Designing a minibinder against an N-acetyltransferase

The starting design is an 86-residue minibinder, and its target is an N-acetyltransferase from the Terrabacteria group.

Target sequence: MIPSWLQKFADNNGFEAAIIKDGNIFGMIGLHYIDWWNKTTEIGYWLSEEQQGNGIMTRTVNSLIQHCFNELDLNRIIIRAASENTQSCAIPARLGFIEEGILREAQFLHGKYHDLVHYSKLRGDQK

Starting binder: EILLGRMVYKDYDLTVTLYDSDGNELGERVYEDQELSRKERYKVAVEALNEMADELGLSKDQILLNSNMSEELIKKYAKFVKNIEN

All structures and binding effects here are computed, not measured. The binder's strand 4 pairs through its backbone with the target strand running from E16 to I20. Binder helix 1 covers target A18, I20, I25 and M28, while helix 2 lies along the target helix spanning R59 to E71. Each candidate edits the current lead, initially this design, and is compared with it.

1. Does the K79->Y candidate bind the target more tightly than the current lead? Prediction: no, binding is weaker. In helix 2, K79 forms a salt bridge with target E71. Tyrosine has no charge to offer the glutamate, which may explain why the candidate finds no reliable pose. The lead stands.

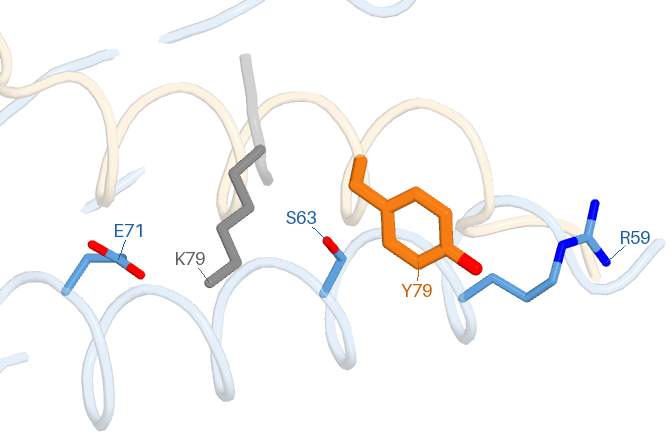
K79->Y overlaid on the earlier pose near target R59, S63 and E71, with the old side chain gray, the new one orange and target residues blue. Only one of the repeated predictions is pictured each time, with dashes for its possible hydrogen bonds; the text goes by what most predictions agree on, which may be fewer bonds.

2. How do Y42->F and I84->H rate as changes to binding? Prediction: very harmful, most likely. Y42 in helix 1 hydrogen-bonds to target E16, and I84 in helix 2 rests against target R59 and T60. One edit removes a hydroxyl and the other adds polarity. No convincing complex emerges, and either could be responsible.

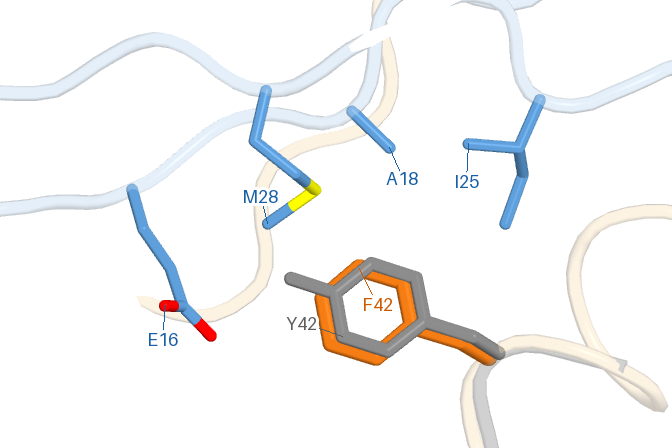
Y42->F overlaid on the earlier pose beside target E16, A18, I25 and M28.

3. With K76->L and F80->Y, is binding tightened or loosened? Prediction: greatly loosened, by the look of it. Both lie in helix 2, where K76 only grazes target H67 but F80 nestles among target T60, S63, L64 and H67. An added hydroxyl may suit that site poorly, though the uncertain pose and paired edits leave this open.

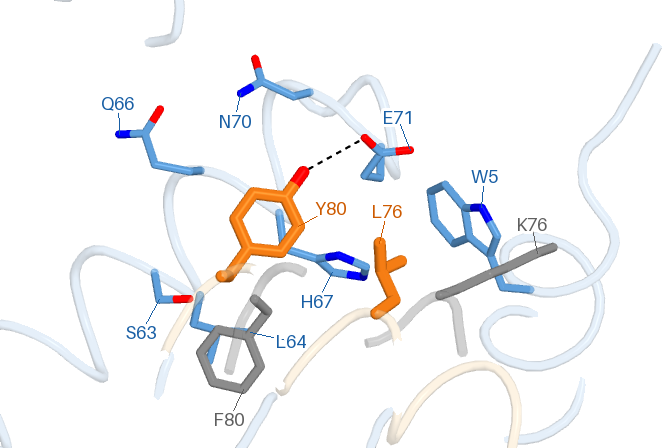
F80->Y and K76->L with target S63, L64, H67 and E71.

4. If the binder carried L64->A and K79->E, would binding get stronger? Prediction: no, it would weaken sharply. Alanine shortens the strand residue touching target I19, and glutamate puts a negative charge opposite target E71. Lost packing and repulsion could both contribute, but no dependable pose shows it.

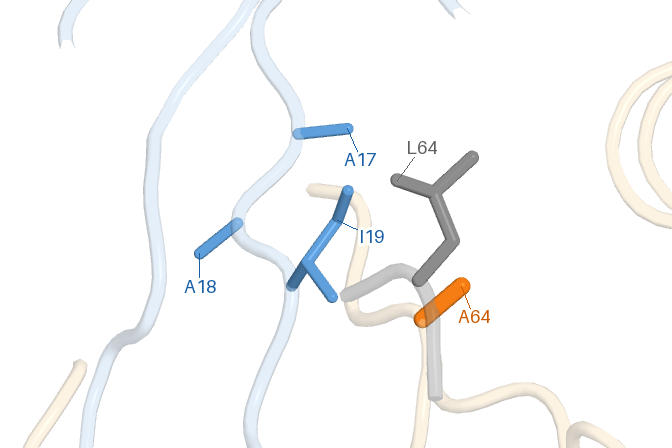
L64->A beside target A17, A18 and I19.

5. Do Y42->D and M69->F weaken or strengthen binding? Prediction: they weaken it greatly. Aspartate replaces a ring covering target A18, I25 and M28 with a short acid near target E16, plausibly a poor match. Phenylalanine enlarges a loop residue touching target F15. The binder's placement becomes uncertain, and the starting design still leads.

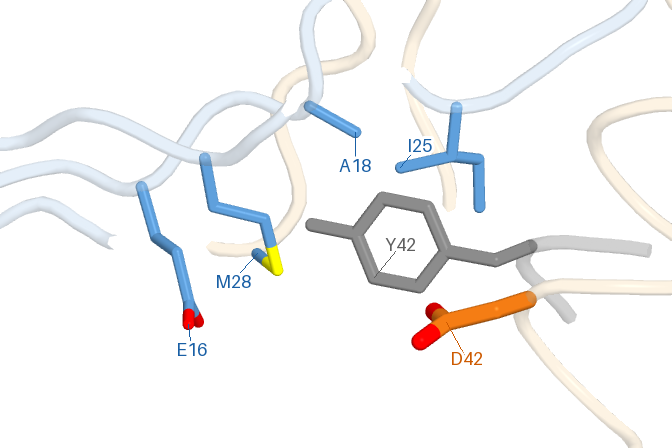
Y42->D with target E16, A18, I25 and M28.

6. Does the candidate with D61->N and L73->F bind more tightly than the current lead? Prediction: yes, much more tightly. D61 in strand 4 sits close to the like charge of target D22, whereas neutral N61 hydrogen-bonds to that residue's backbone. Position 73 in helix 2 has no steady target contact before or after.

The strand pairing also slips by one residue: binder Q62 replaces I63 opposite target I20, and binder L64 and N66 now pair with target A18 and E16. Relief of repulsion is a plausible cause, though neither edit is tested alone. Both carry forward in the new lead.

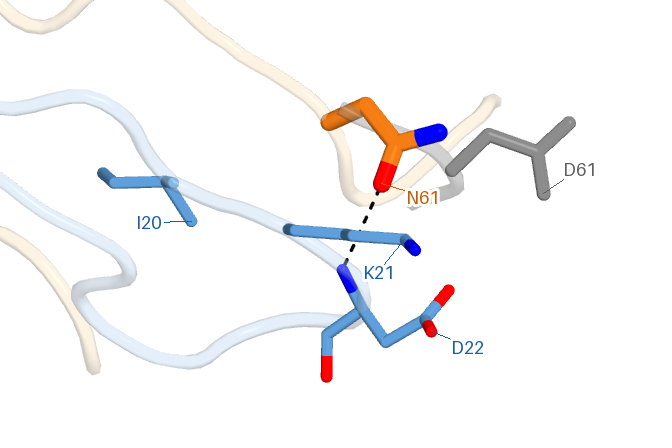
D61->N beside target I20, K21 and D22.

7. How do L65->Q and Y77->S rate? Prediction: very harmful, most likely. L65 in strand 4 and Y77 in helix 2 both lean on target F15. Polar replacements probably strip that ring of its nonpolar cover, and the candidate has no trustworthy pose.

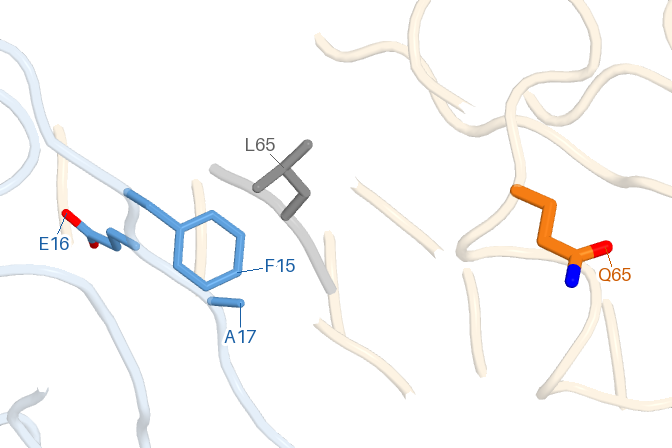
L65->Q overlaid on the earlier pose near target F15, E16 and A17.

8. With L49->M and I63->Q, is binding tightened or loosened? Prediction: much loosened, it appears. L49 in helix 1 only brushes target I20, while I63 in strand 4 lies against target I19. Setting an amide against isoleucine seems the likelier problem, but the complex is too uncertain to tell.

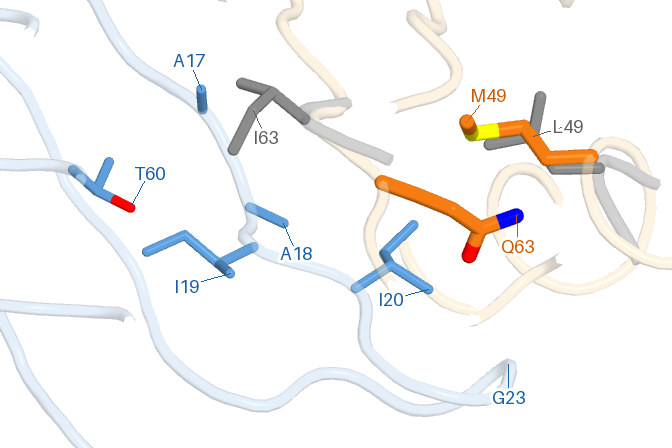
I63->Q and L49->M overlaid on the earlier pose near target A18, I19 and I20.

9. Would Y42->F with N66->H make binding stronger? Prediction: no, it would weaken markedly. F42 still touches target E16, A18 and M28 but cannot hydrogen-bond to E16. In strand 4, H66 gives up asparagine's hydrogen bonds to the same glutamate and meets target F15 instead. The pose shifts, suggesting that these bonds together help position the binder.

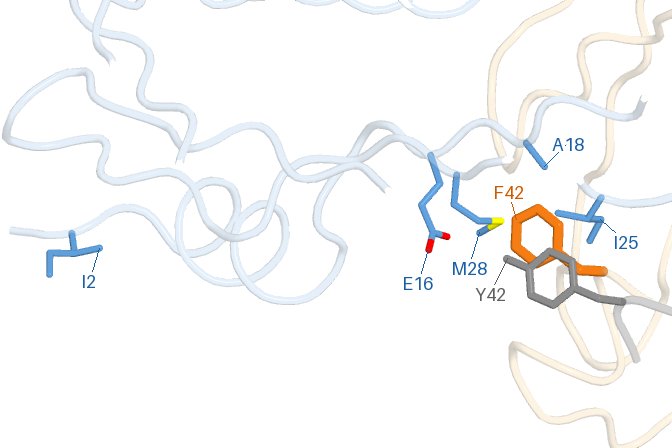
Y42->F among target I2, E16, A18, I25 and M28.

10. Does Y42->L weaken or strengthen binding? Prediction: it weakens it. Tyrosine reaches target I2, A18, I25 and M28 and hydrogen-bonds to E16, whereas leucine touches only I25. This lone edit suggests that a nonpolar side chain is not enough without the ring's reach and its hydroxyl.

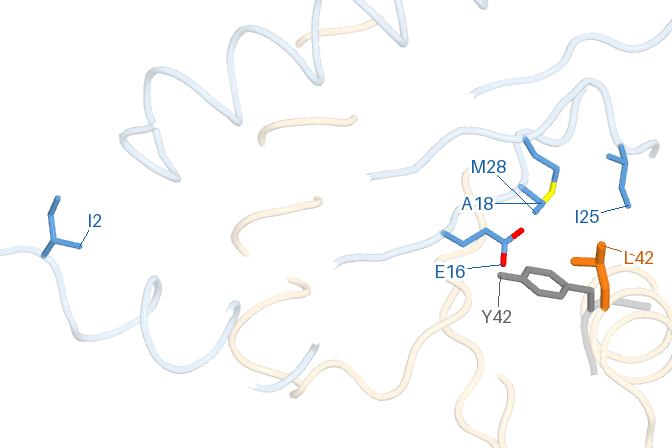
Y42->L among target I2, E16, A18, I25 and M28.

11. Does the candidate with L64->A and F80->Y bind more tightly than the current lead? Prediction: no, binding is far weaker. Binder L64 now pairs with target A18 and touches target I20. Alanine could keep the backbone bond but offers less surface, while tyrosine adds polarity against the target helix. No clear pose emerges to separate these effects.

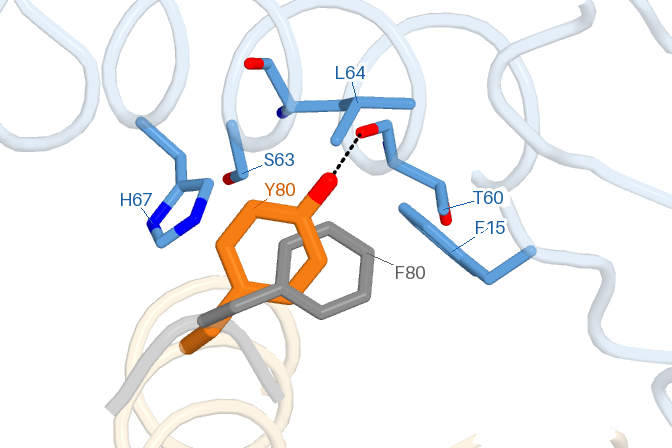
F80->Y with target F15, T60, S63, L64 and H67.

12. How do K60->P and L65->A rate? Prediction: severely harmful, most likely. The loop residue K60 makes backbone hydrogen bonds with target D22 and G23. Proline lacks a backbone NH and restricts the loop, while alanine at 65 offers little to target F15. Either might explain why the binder fails to settle.

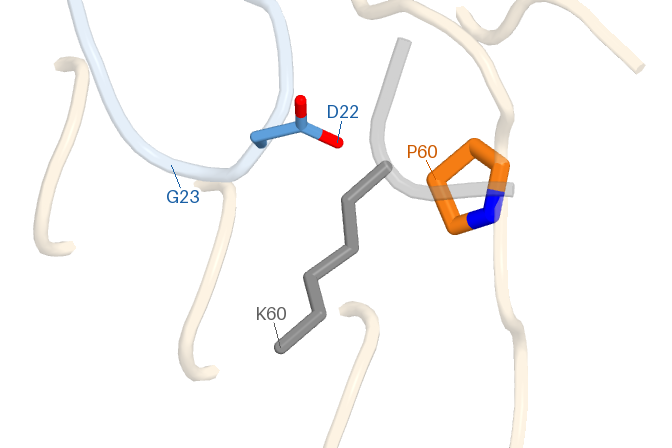
K60->P beside target D22 and G23.

13. With Q62->Y, is binding tightened or loosened? Prediction: tightened, by the look of it. Tyrosine keeps the strand's backbone bond to target I20 and adds packing against that residue. An aromatic ring probably suits isoleucine better than an amide does, even though binder V46 and L64 lose touch with I20. This candidate becomes the lead.

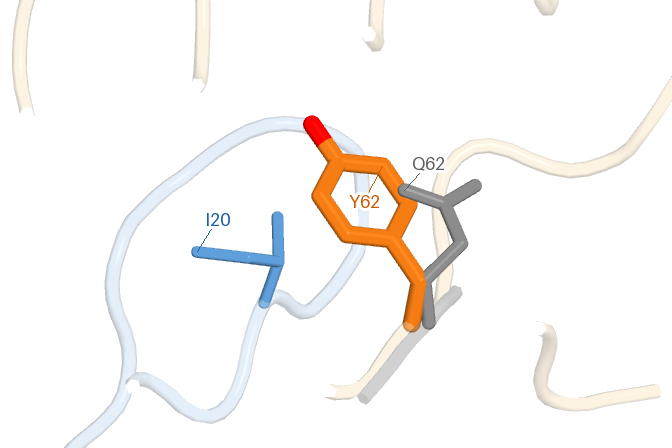
Q62->Y beside target I20.

14. Would F80->S with I84->A make binding stronger? Prediction: no, it would become far weaker. Of phenylalanine's partners on the target helix, serine keeps only S63, and alanine retains target R59 but loses T60. The pose shifts, probably because helix 2 has lost so much nonpolar bulk.

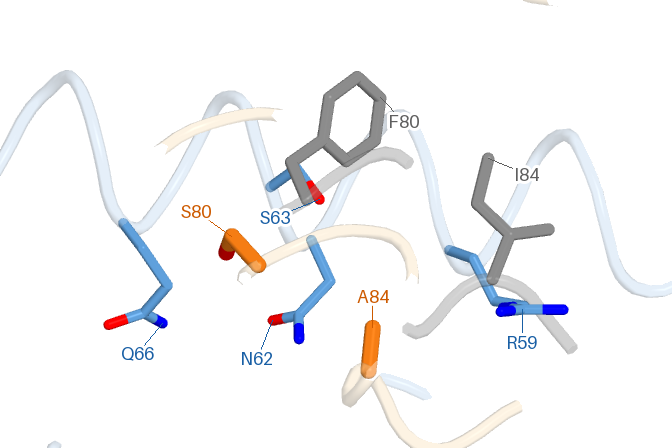
F80->S and I84->A, with the old binder overlaid on the new pose, near target R59, N62, S63 and Q66.

15. Do L64->M and I84->K weaken or strengthen binding? Prediction: they weaken it substantially. M64 preserves the backbone pairing with target A18. K84 gains a hydrogen bond from its backbone to target R59, but loses target T60 and brings a positive charge near the arginine. That may be the cost, though methionine's share is unknown.

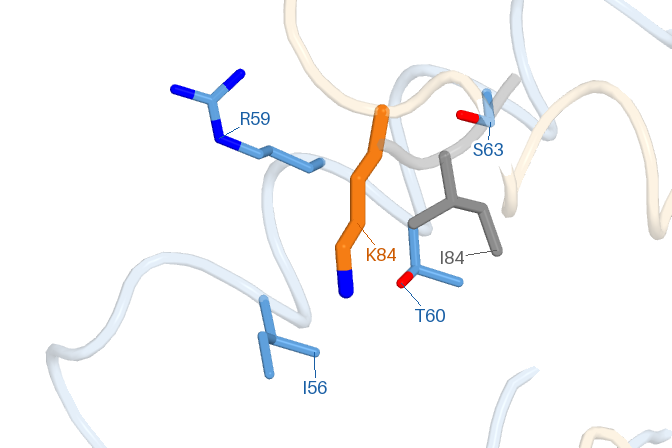
I84->K near target I56, R59, T60 and S63.

16. Does the candidate with M69->Q and Y77->F bind more tightly than the current lead? Prediction: yes, it binds more tightly. Loop residue 69 trades contact with target D11 for a hydrogen bond to target N12. F77 stays against target F15 but leaves H67. An amide plausibly suits the polar loop, and phenylalanine the neighboring ring. Both edits enter the lead and share the credit.

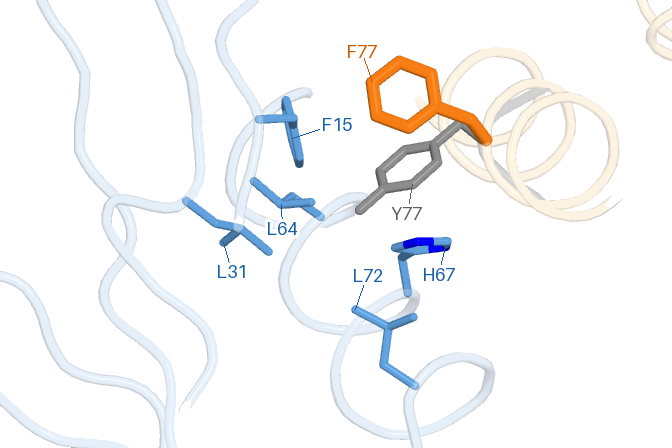
Y77->F among target F15, L31, L64, H67 and L72.

17. How do F77->H and I84->V rate? Prediction: very harmful, most likely. H77 keeps target F15 and gains a hydrogen bond to target H67, while V84 keeps target T60 but loses R59. Binder F80 also slips off T60. The new bond seemingly cannot offset a more polar ring and reduced packing.

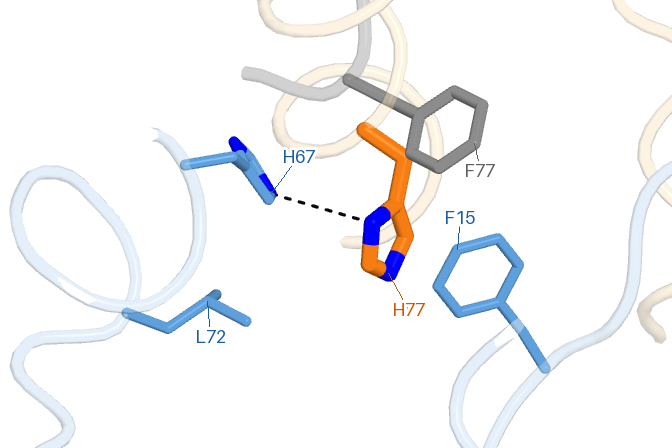
F77->H near target F15, H67 and L72.

18. With R38->L and F80->Y, is binding tightened or loosened? Prediction: loosened, it seems. In helix 1, leucine gives up arginine's salt bridge and scarcely reaches target E16. Y80 does fit here, hydrogen-bonding to the backbone of target T60, so the lost charge pair is a plausible but unproven cause. The lead stands.

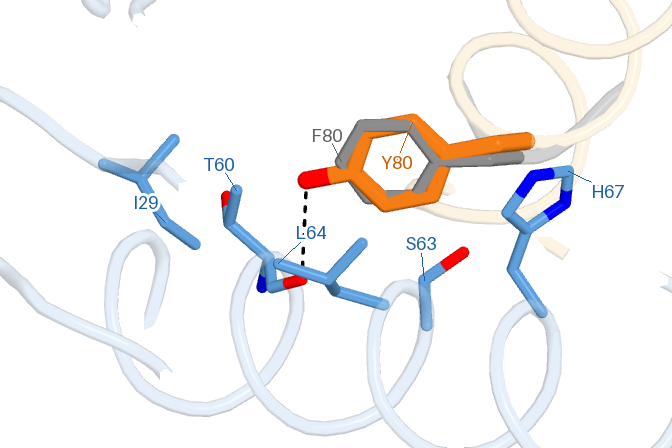
F80->Y among target I29, T60, S63, L64 and H67.

The best design is candidate 16, carrying D61->N, Q62->Y, M69->Q, L73->F and Y77->F. Its interface is modelled with confidence, and it is predicted to bind far better than the start.

Final binder: EILLGRMVYKDYDLTVTLYDSDGNELGERVYEDQELSRKERYKVAVEALNEMADELGLSKNYILLNSNQSEEFIKKFAKFVKNIEN

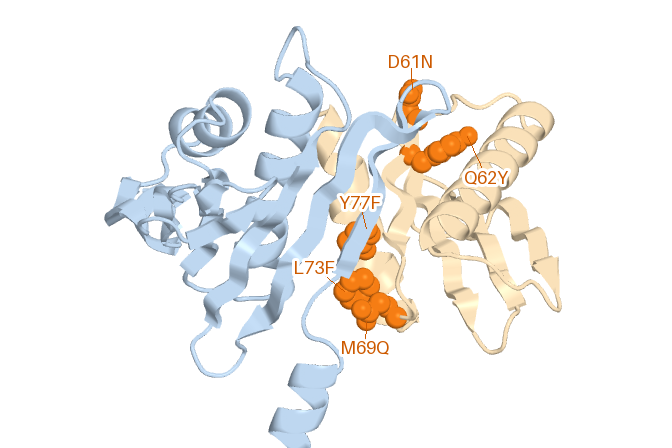
The final complex, with the target pale blue, the binder pale orange and side chains that differ from the start as orange spheres.

What does this target want? The predictions favor backbone pairing through binder positions 60, 62, 64 and 66, with a neutral residue at 61 beside target D22 and an aromatic one at 62 against target I20. They favor R38, Y42 and N66 around target E16, K79 opposite target E71, and an amide at 69 for target N12. Nonpolar side chains appear to suit binder 63 against target I19, 65 and 77 against target F15, and F80 and I84 along the target helix.

They argue against acids facing the target's acids, proline at 60, and shrinking or adding polarity to those nonpolar contacts. Much of this evidence comes from paired edits, and the clearest single-position cases are Y42, Y62 and K79.